# A nanobody against a Fusobacterium YchJ-like domain

A tryptophan on a strand near the C-terminus is the landmark of this site, which also takes in a helix, neighbouring strands and several loops. The target is a YchJ-like middle NTF2-like domain-containing protein from Fusobacterium, possibly just one domain of it. All structures and outcomes here are computed predictions, untested by experiment.

Target: MSNPKTALELMKARYEAYTKGNIEFIKNTHDPKTAKGIDWKEAEEWSKNSKWLGLEIVETIAGTQFDKEGIVEFKARYVDLISGEEVVHHERSYFVKKGRHWYYKGWLPIK

Starting nanobody: DVQLVESGGGLVQPGGSLRLSCAASESLSRRYIIAWYRQGPGEQRELVAVINFIGNIYYADSVKGRFTISRDNAKNMVYLLMSNLRPEDTAVYYCNRDKSGPWGQGTQVTVSS

Predicted structure:
Amino acid sequence: MSNPKTALELMKARYEAYTKGNIEFIKNTHDPKTAKGIDWKEAEEWSKNSKWLGLEIVETIAGTQFDKEGIVEFKARYVDLISGEEVVHHERSYFVKKGRHWYYKGWLPIK
Amino acid sequence: DVQLVESGGGLVQPGGSLRLSCAASESLSRRYIIAWYRQGPGEQRELVAVINFIGNIYYADSVKGRFTISRDNAKNMVYLLMSNLRPEDTAVYYCNRDKSGPWGQGTQVTVSS
Repeated sequence: MSNPKTALELMKARYEAYTKGNIEFIKNTHDPKTAKGIDWKEAEEWSKNSKWLGLEIVETIAGTQFDKEGIVEFKARYVDLISGEEVVHHERSYFVKKGRHWYYKGWLPIK
Repeated sequence: DVQLVESGGGLVQPGGSLRLSCAASESLSRRYIIAWYRQGPGEQRELVAVINFIGNIYYADSVKGRFTISRDNAKNMVYLLMSNLRPEDTAVYYCNRDKSGPWGQGTQVTVSS
């Protein structure tokens, strides 16, 4: 599996990982400093108990192969298989590059 | 719809600490995003902190480093621990599901010497 070279490439890879239940990839690409508060069991249940319907990229800011930071705003649509509700997960995600690897660091307000 | 009830407000001196509680009527593990807002006298309601169902957190710049949001899904609770309080933190504090639904009565926090 090739190393994502941009924040957008990483964001898309993480979406794909969620669609396949690959929480190990999610963990390995999360900045360790912000990962401490994450409930990984709940993240896995979200991944596996959702019927993922697609990903829409709303905006990218920086995050090129020559940048050290990037922002990707997206909407991920899914059906919550427990409730039957269709949900739009709308997030403005912040990414950082450390060495040759991009990491998800957290989220920012939508505006 | 999830019903949310705020509690834990009070009068505190500058530099003090206070923990607000947000009690939910149903399990927060149902993937709700819960946020704290505040509204000072004559001001518009402003976002303070957000926590999603897996634990991703956002803080407004004005409270970063002083406030801590957390959730306890077993108790259907979201908390806002406020430290090093300042007079400008004086407000009615509300918890809400991502601006959805009706607002509760809130809980008053007053920081005064």

Numbering is sequential along each chain, with no antibody scheme. Each variant makes one change to the current lead and is compared with it.

## Around the target's Trp107

N52D changes the binder's CDR2, where Asn52 has no contacts to assign because the starting design cannot be placed reliably. The variant is superior by the score and becomes the current lead. Asp52 packs against and hydrogen-bonds to target Trp107, so a carboxylate accepting a bond from the indole may help settle the pose.

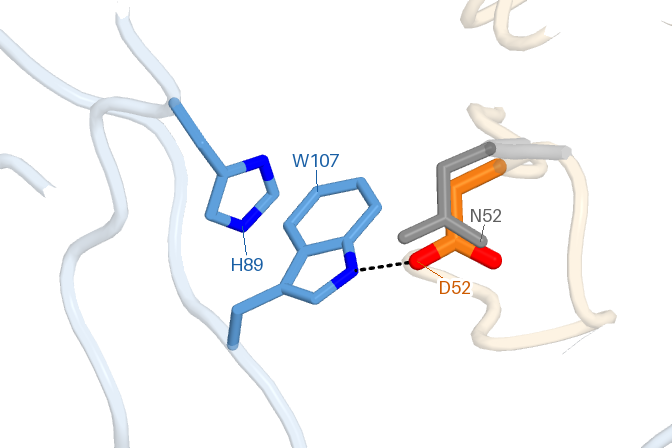
N52D near target His89 and Trp107, with the old side chain gray, the new one orange and target residues blue. In every panel, a dashed line is a polar contact in that particular model; the text counts only contacts that most of the models share.

D98Y replaces a CDR3 aspartate that has no consistent contact with the target. By the score this is superior, and the change is kept. Tyr98 lies against target Trp107, probably supplying a broad surface that aspartate lacks. Binder Arg31 also gains a salt bridge to target Glu42.

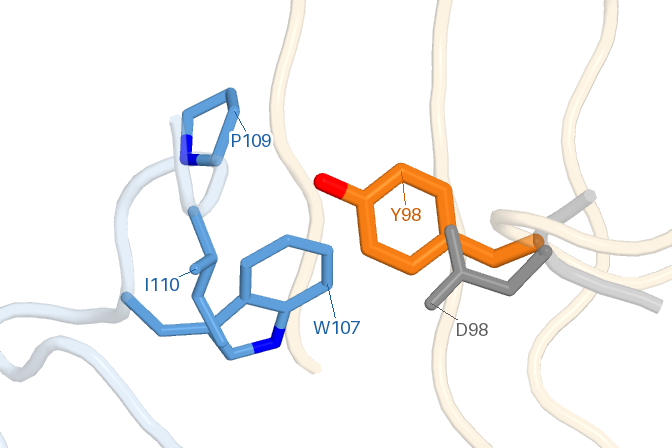
D98Y with target Trp107, Pro109 and Ile110.

## CDR2 between the helix and the strands

F53D removes a ring that rests on Trp46 in the target's helix. The result is far inferior by the score, and no reliable pose remains. Aspartate gives up the aromatic packing and brings negative charge near an acidic helix, and either could be responsible.

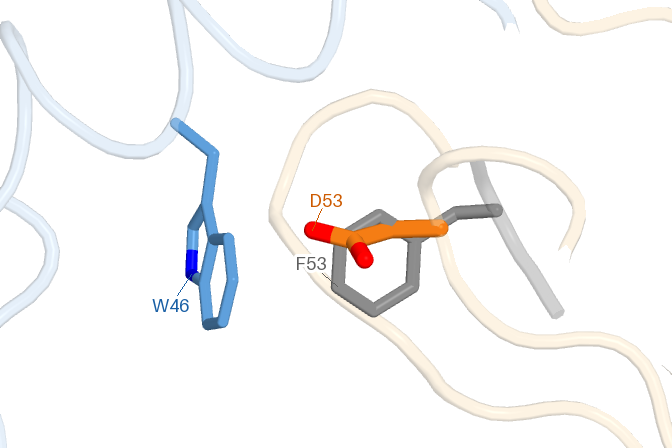
F53D beside target Trp46.

F53W enlarges that same ring against target Trp46. The score is essentially level, so Phe53 stays. Tryptophan keeps the contact and reaches target His89, but binder Arg31 loses its salt bridge. The gain and loss may cancel.

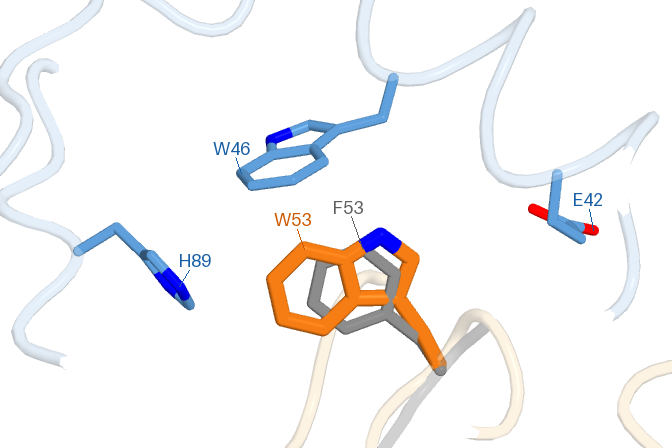
F53W with target Glu42, Trp46 and His89.

F53Q offers target Trp46 a neutral amide in place of the phenyl ring. This variant is superior by the score and takes over as the current lead. Gln53 still packs on Trp46 and adds hydrogen bonds to target Tyr78 and His89, suggesting that this spot rewards reach combined with an uncharged polar tip. CDR1 rearranges too: Ser29 and Arg30 engage the target helix, while Arg31 loses its bridge. Binder Val50 and Asn56 leave target Trp107.

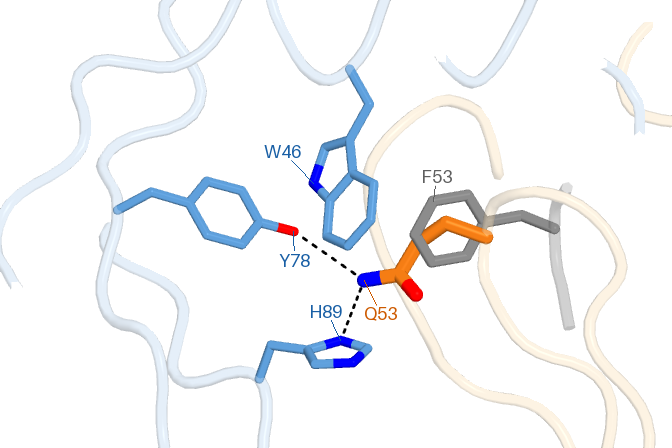
F53Q with target Trp46, Tyr78 and His89.

Y58K exchanges a CDR2 tyrosine that covers target Trp107 and Pro109. The score rates it far inferior. Lys58 retains only the Trp107 contact, likely because a thin, flexible chain cannot span both rings.

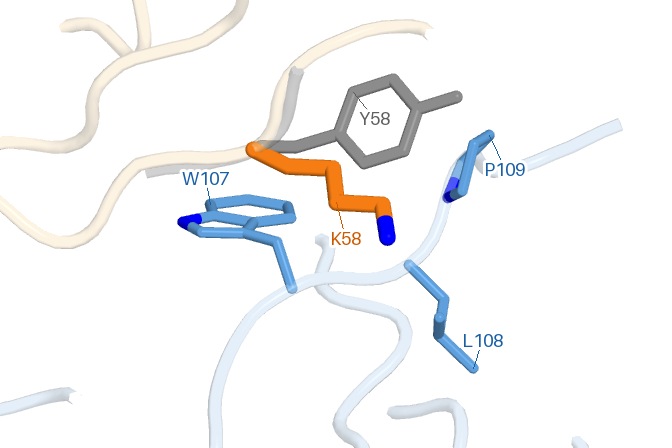
Y58K with target Trp107, Leu108 and Pro109.

Q53V replaces the glutamine that touches target Trp46 and bonds to Tyr78 and His89. It comes out far inferior by the score. Valine still meets Trp46 but cannot form either hydrogen bond, and binder Ser29 and Arg30 lose contacts with the helix. A merely hydrophobic side chain seems insufficient here.

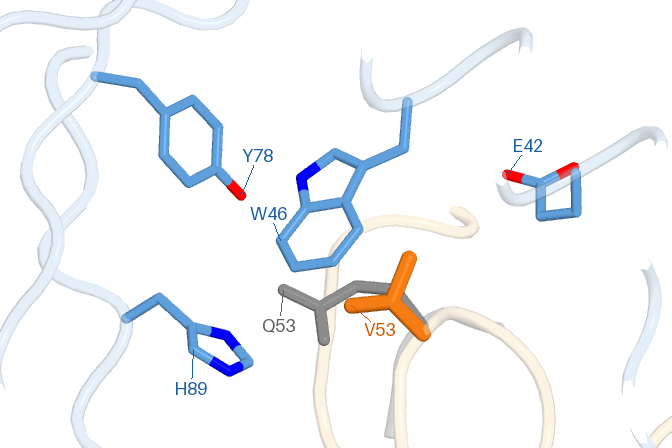
Q53V with target Glu42, Trp46, Tyr78 and His89.

G55P alters a CDR2 glycine that only grazes target Gly37 and Ile38. By the score, the variant is far inferior, and the model can no longer place it with confidence. Proline restricts the backbone and removes its NH, which may distort the loop carrying binder residues 52 to 54.

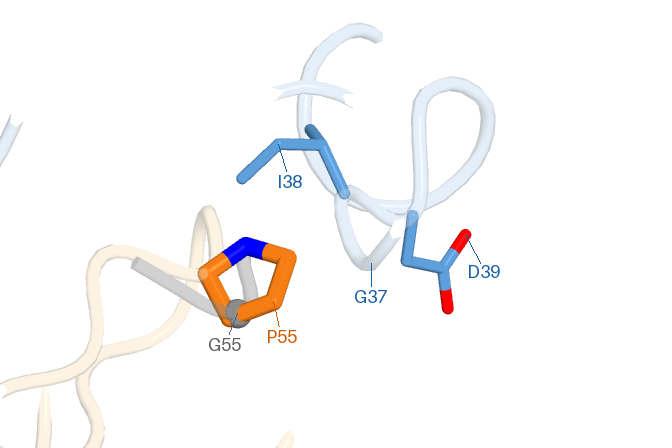
G55P laid onto the earlier design's pose, with target Gly37, Ile38 and Asp39.

## CDR1 and the tip of CDR2

I33V trims a methyl group from a CDR1 residue lying against target His89 and Trp107. The trimmed version is superior by the score and is carried forward as the current lead. Val33 keeps only the Trp107 contact, binder Ser29 loses its hydrogen bond to target Glu42, and binder Glu26 approaches the like-charged target Glu85. These contacts do not explain the gain, though relief of crowding is possible.

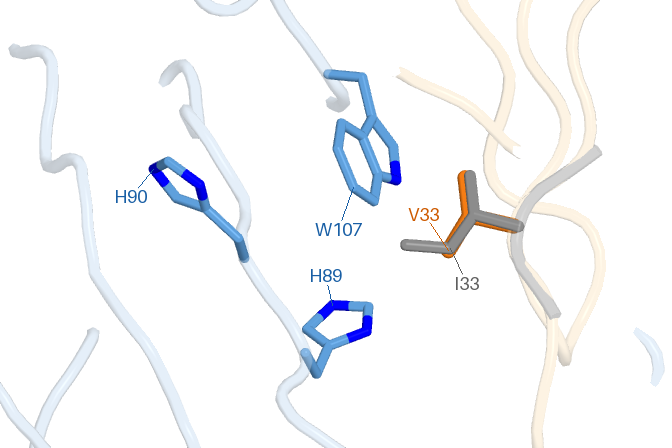
I33V with target His89, His90 and Trp107.

S29T adds a methyl to a CDR1 serine that now just brushes target Glu42. This is inferior by the score. Thr29 makes no lasting contact, and binder Arg30 loses its hold on target Trp46 while Arg31 and Tyr32 gain contacts on the strands. The branched side chain may act by shifting the loop.

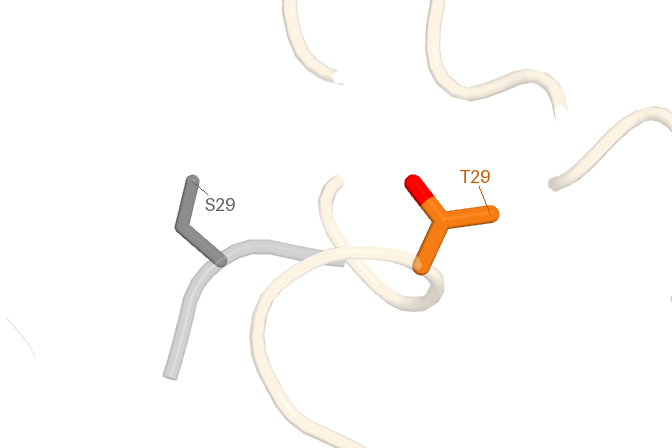
S29T, with the old binder laid onto the new pose and no target residue close enough to draw.

G55L puts a bulky side chain on the glycine skimming target Gly37 and Ile38. The score hardly moves, and glycine is retained. Leu55 packs against target Asp39. Since there is room for it, proline's trouble more likely comes from backbone geometry than size.

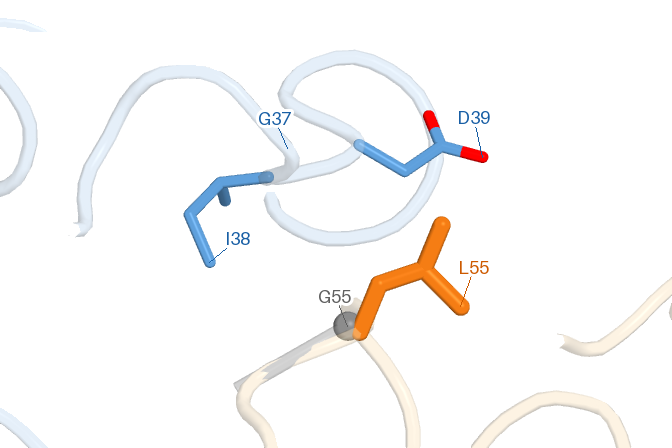
G55L with target Gly37, Ile38 and Asp39.

## CDR3 at the target's C-terminus

K99N shortens a binder lysine that packs on target Ile110 and hydrogen-bonds to the backbone of Ile110 and Lys111. The two designs are about even by the score, so lysine stays. Asn99 makes only glancing contact with Ile110, implying that those bonds at the chain end contribute little.

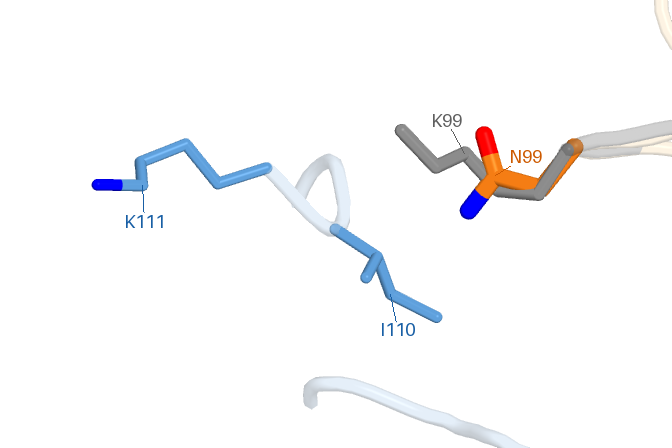
K99N with target Ile110 and Lys111.

Y98I replaces the binder tyrosine, which by now packs on target Trp107 and Ile110 and bonds to the Ile110 backbone. The score finds this variant inferior. Ile98 touches Trp107 alone, presumably lacking the length and hydroxyl to engage both residues.

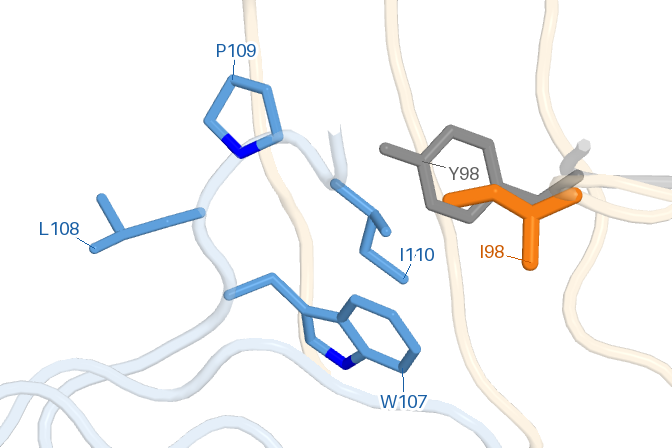
Y98I with target Trp107, Leu108, Pro109 and Ile110.

## The flanks of the site

R31V removes a CDR1 arginine that forms salt bridges with target Asp80 and Glu85 and packs on Asp80, Ser83 and Val87. It is inferior by the score. Val31 keeps some packing and gains a backbone hydrogen bond to target Tyr78, but the acidic pair loses its counter-charge, the likely cost. Binder Arg30 also lets go of target Trp46.

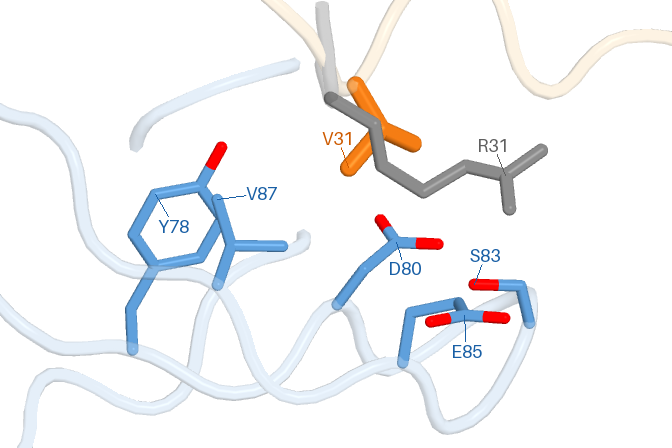
R31V with target Tyr78, Asp80, Ser83, Glu85 and Val87.

N56F changes a CDR2 asparagine tucked against target Ile38 and Tyr104. Judged by the score, it is far inferior. Phe56 keeps Ile38 but trades Tyr104 for Gly106 and Trp107, and binder Arg30 again loses target Trp46. The larger ring may be nudging the whole nanobody out of position.

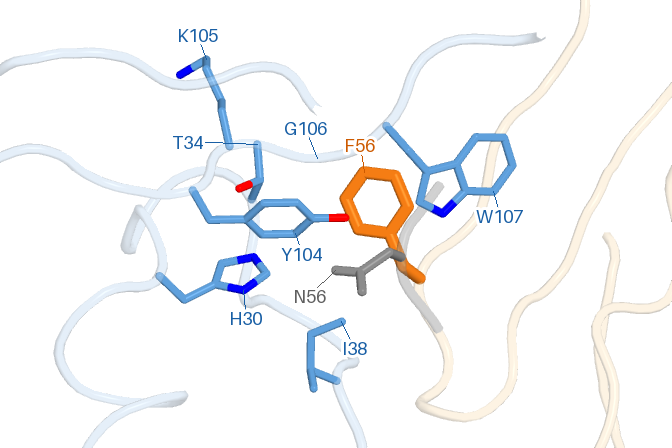
N56F with target His30, Thr34, Ile38, Tyr104, Lys105, Gly106 and Trp107.

I54M swaps a CDR2 isoleucine that nestles among target Ile38, Glu42, Ala43 and Trp46, its backbone bonded to that of Asp39. The outcome is inferior by the score. Met54 preserves the backbone bond and reaches target Tyr18, but loses Glu42, and binder Arg30 parts from target Trp46. The compact, branched shape probably fits this hollow better than a flexible chain.

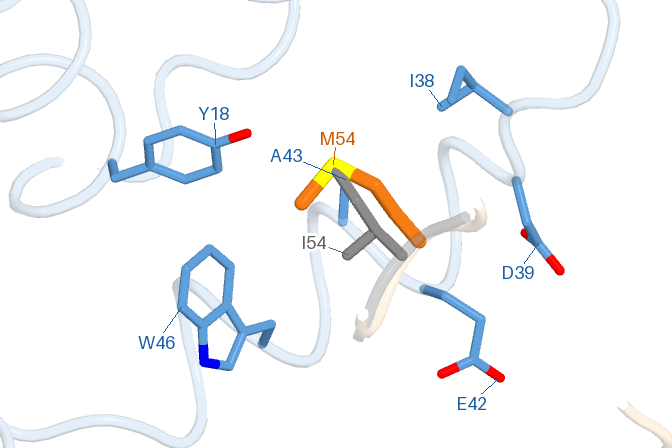
I54M with target Tyr18, Ile38, Asp39, Glu42, Ala43 and Trp46.

## What this target wants

The best design overall combines N52D, D98Y, F53Q and I33V. It is far superior to the start by the score, and its interface is predicted with confidence.

Final nanobody: DVQLVESGGGLVQPGGSLRLSCAASESLSRRYVIAWYRQGPGEQRELVAVIDQIGNIYYADSVKGRFTISRDNAKNMVYLLMSNLRPEDTAVYYCNRYKSGPWGQGTQVTVSS

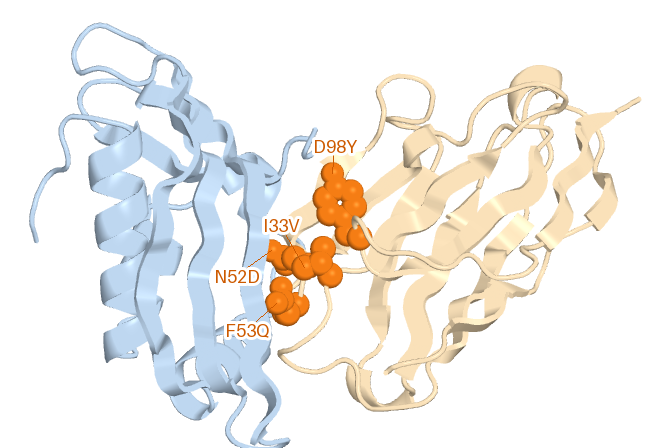
The final complex, with the target pale blue, the binder pale orange and side chains that differ from the start as orange spheres.

The predictions favor surrounding target Trp107 with a hydrogen-bond acceptor at binder position 52, a small hydrophobe at 33, and tyrosines at 58 and 98 that extend to target Pro109 and Ile110. Asp52 is favored over asparagine despite lying near target Glu91.

At target Trp46, they favor a long, neutral, polar side chain at binder 53 that also bonds to target Tyr78 and His89, with a branched hydrophobe at 54. Binder arginines at 30 and 31 complement the acidic patch of target Asp80 and Glu85, although only 31 is tested directly.

The changes to avoid are aspartate or valine at binder 53, proline at 55, a bulky ring at 56, threonine at 29, methionine at 54, and loss of Arg31 or of either tyrosine at 58 and 98. Leucine at 55 and asparagine at 99 appear tolerated, and extra contacts alone do not ensure a better prediction.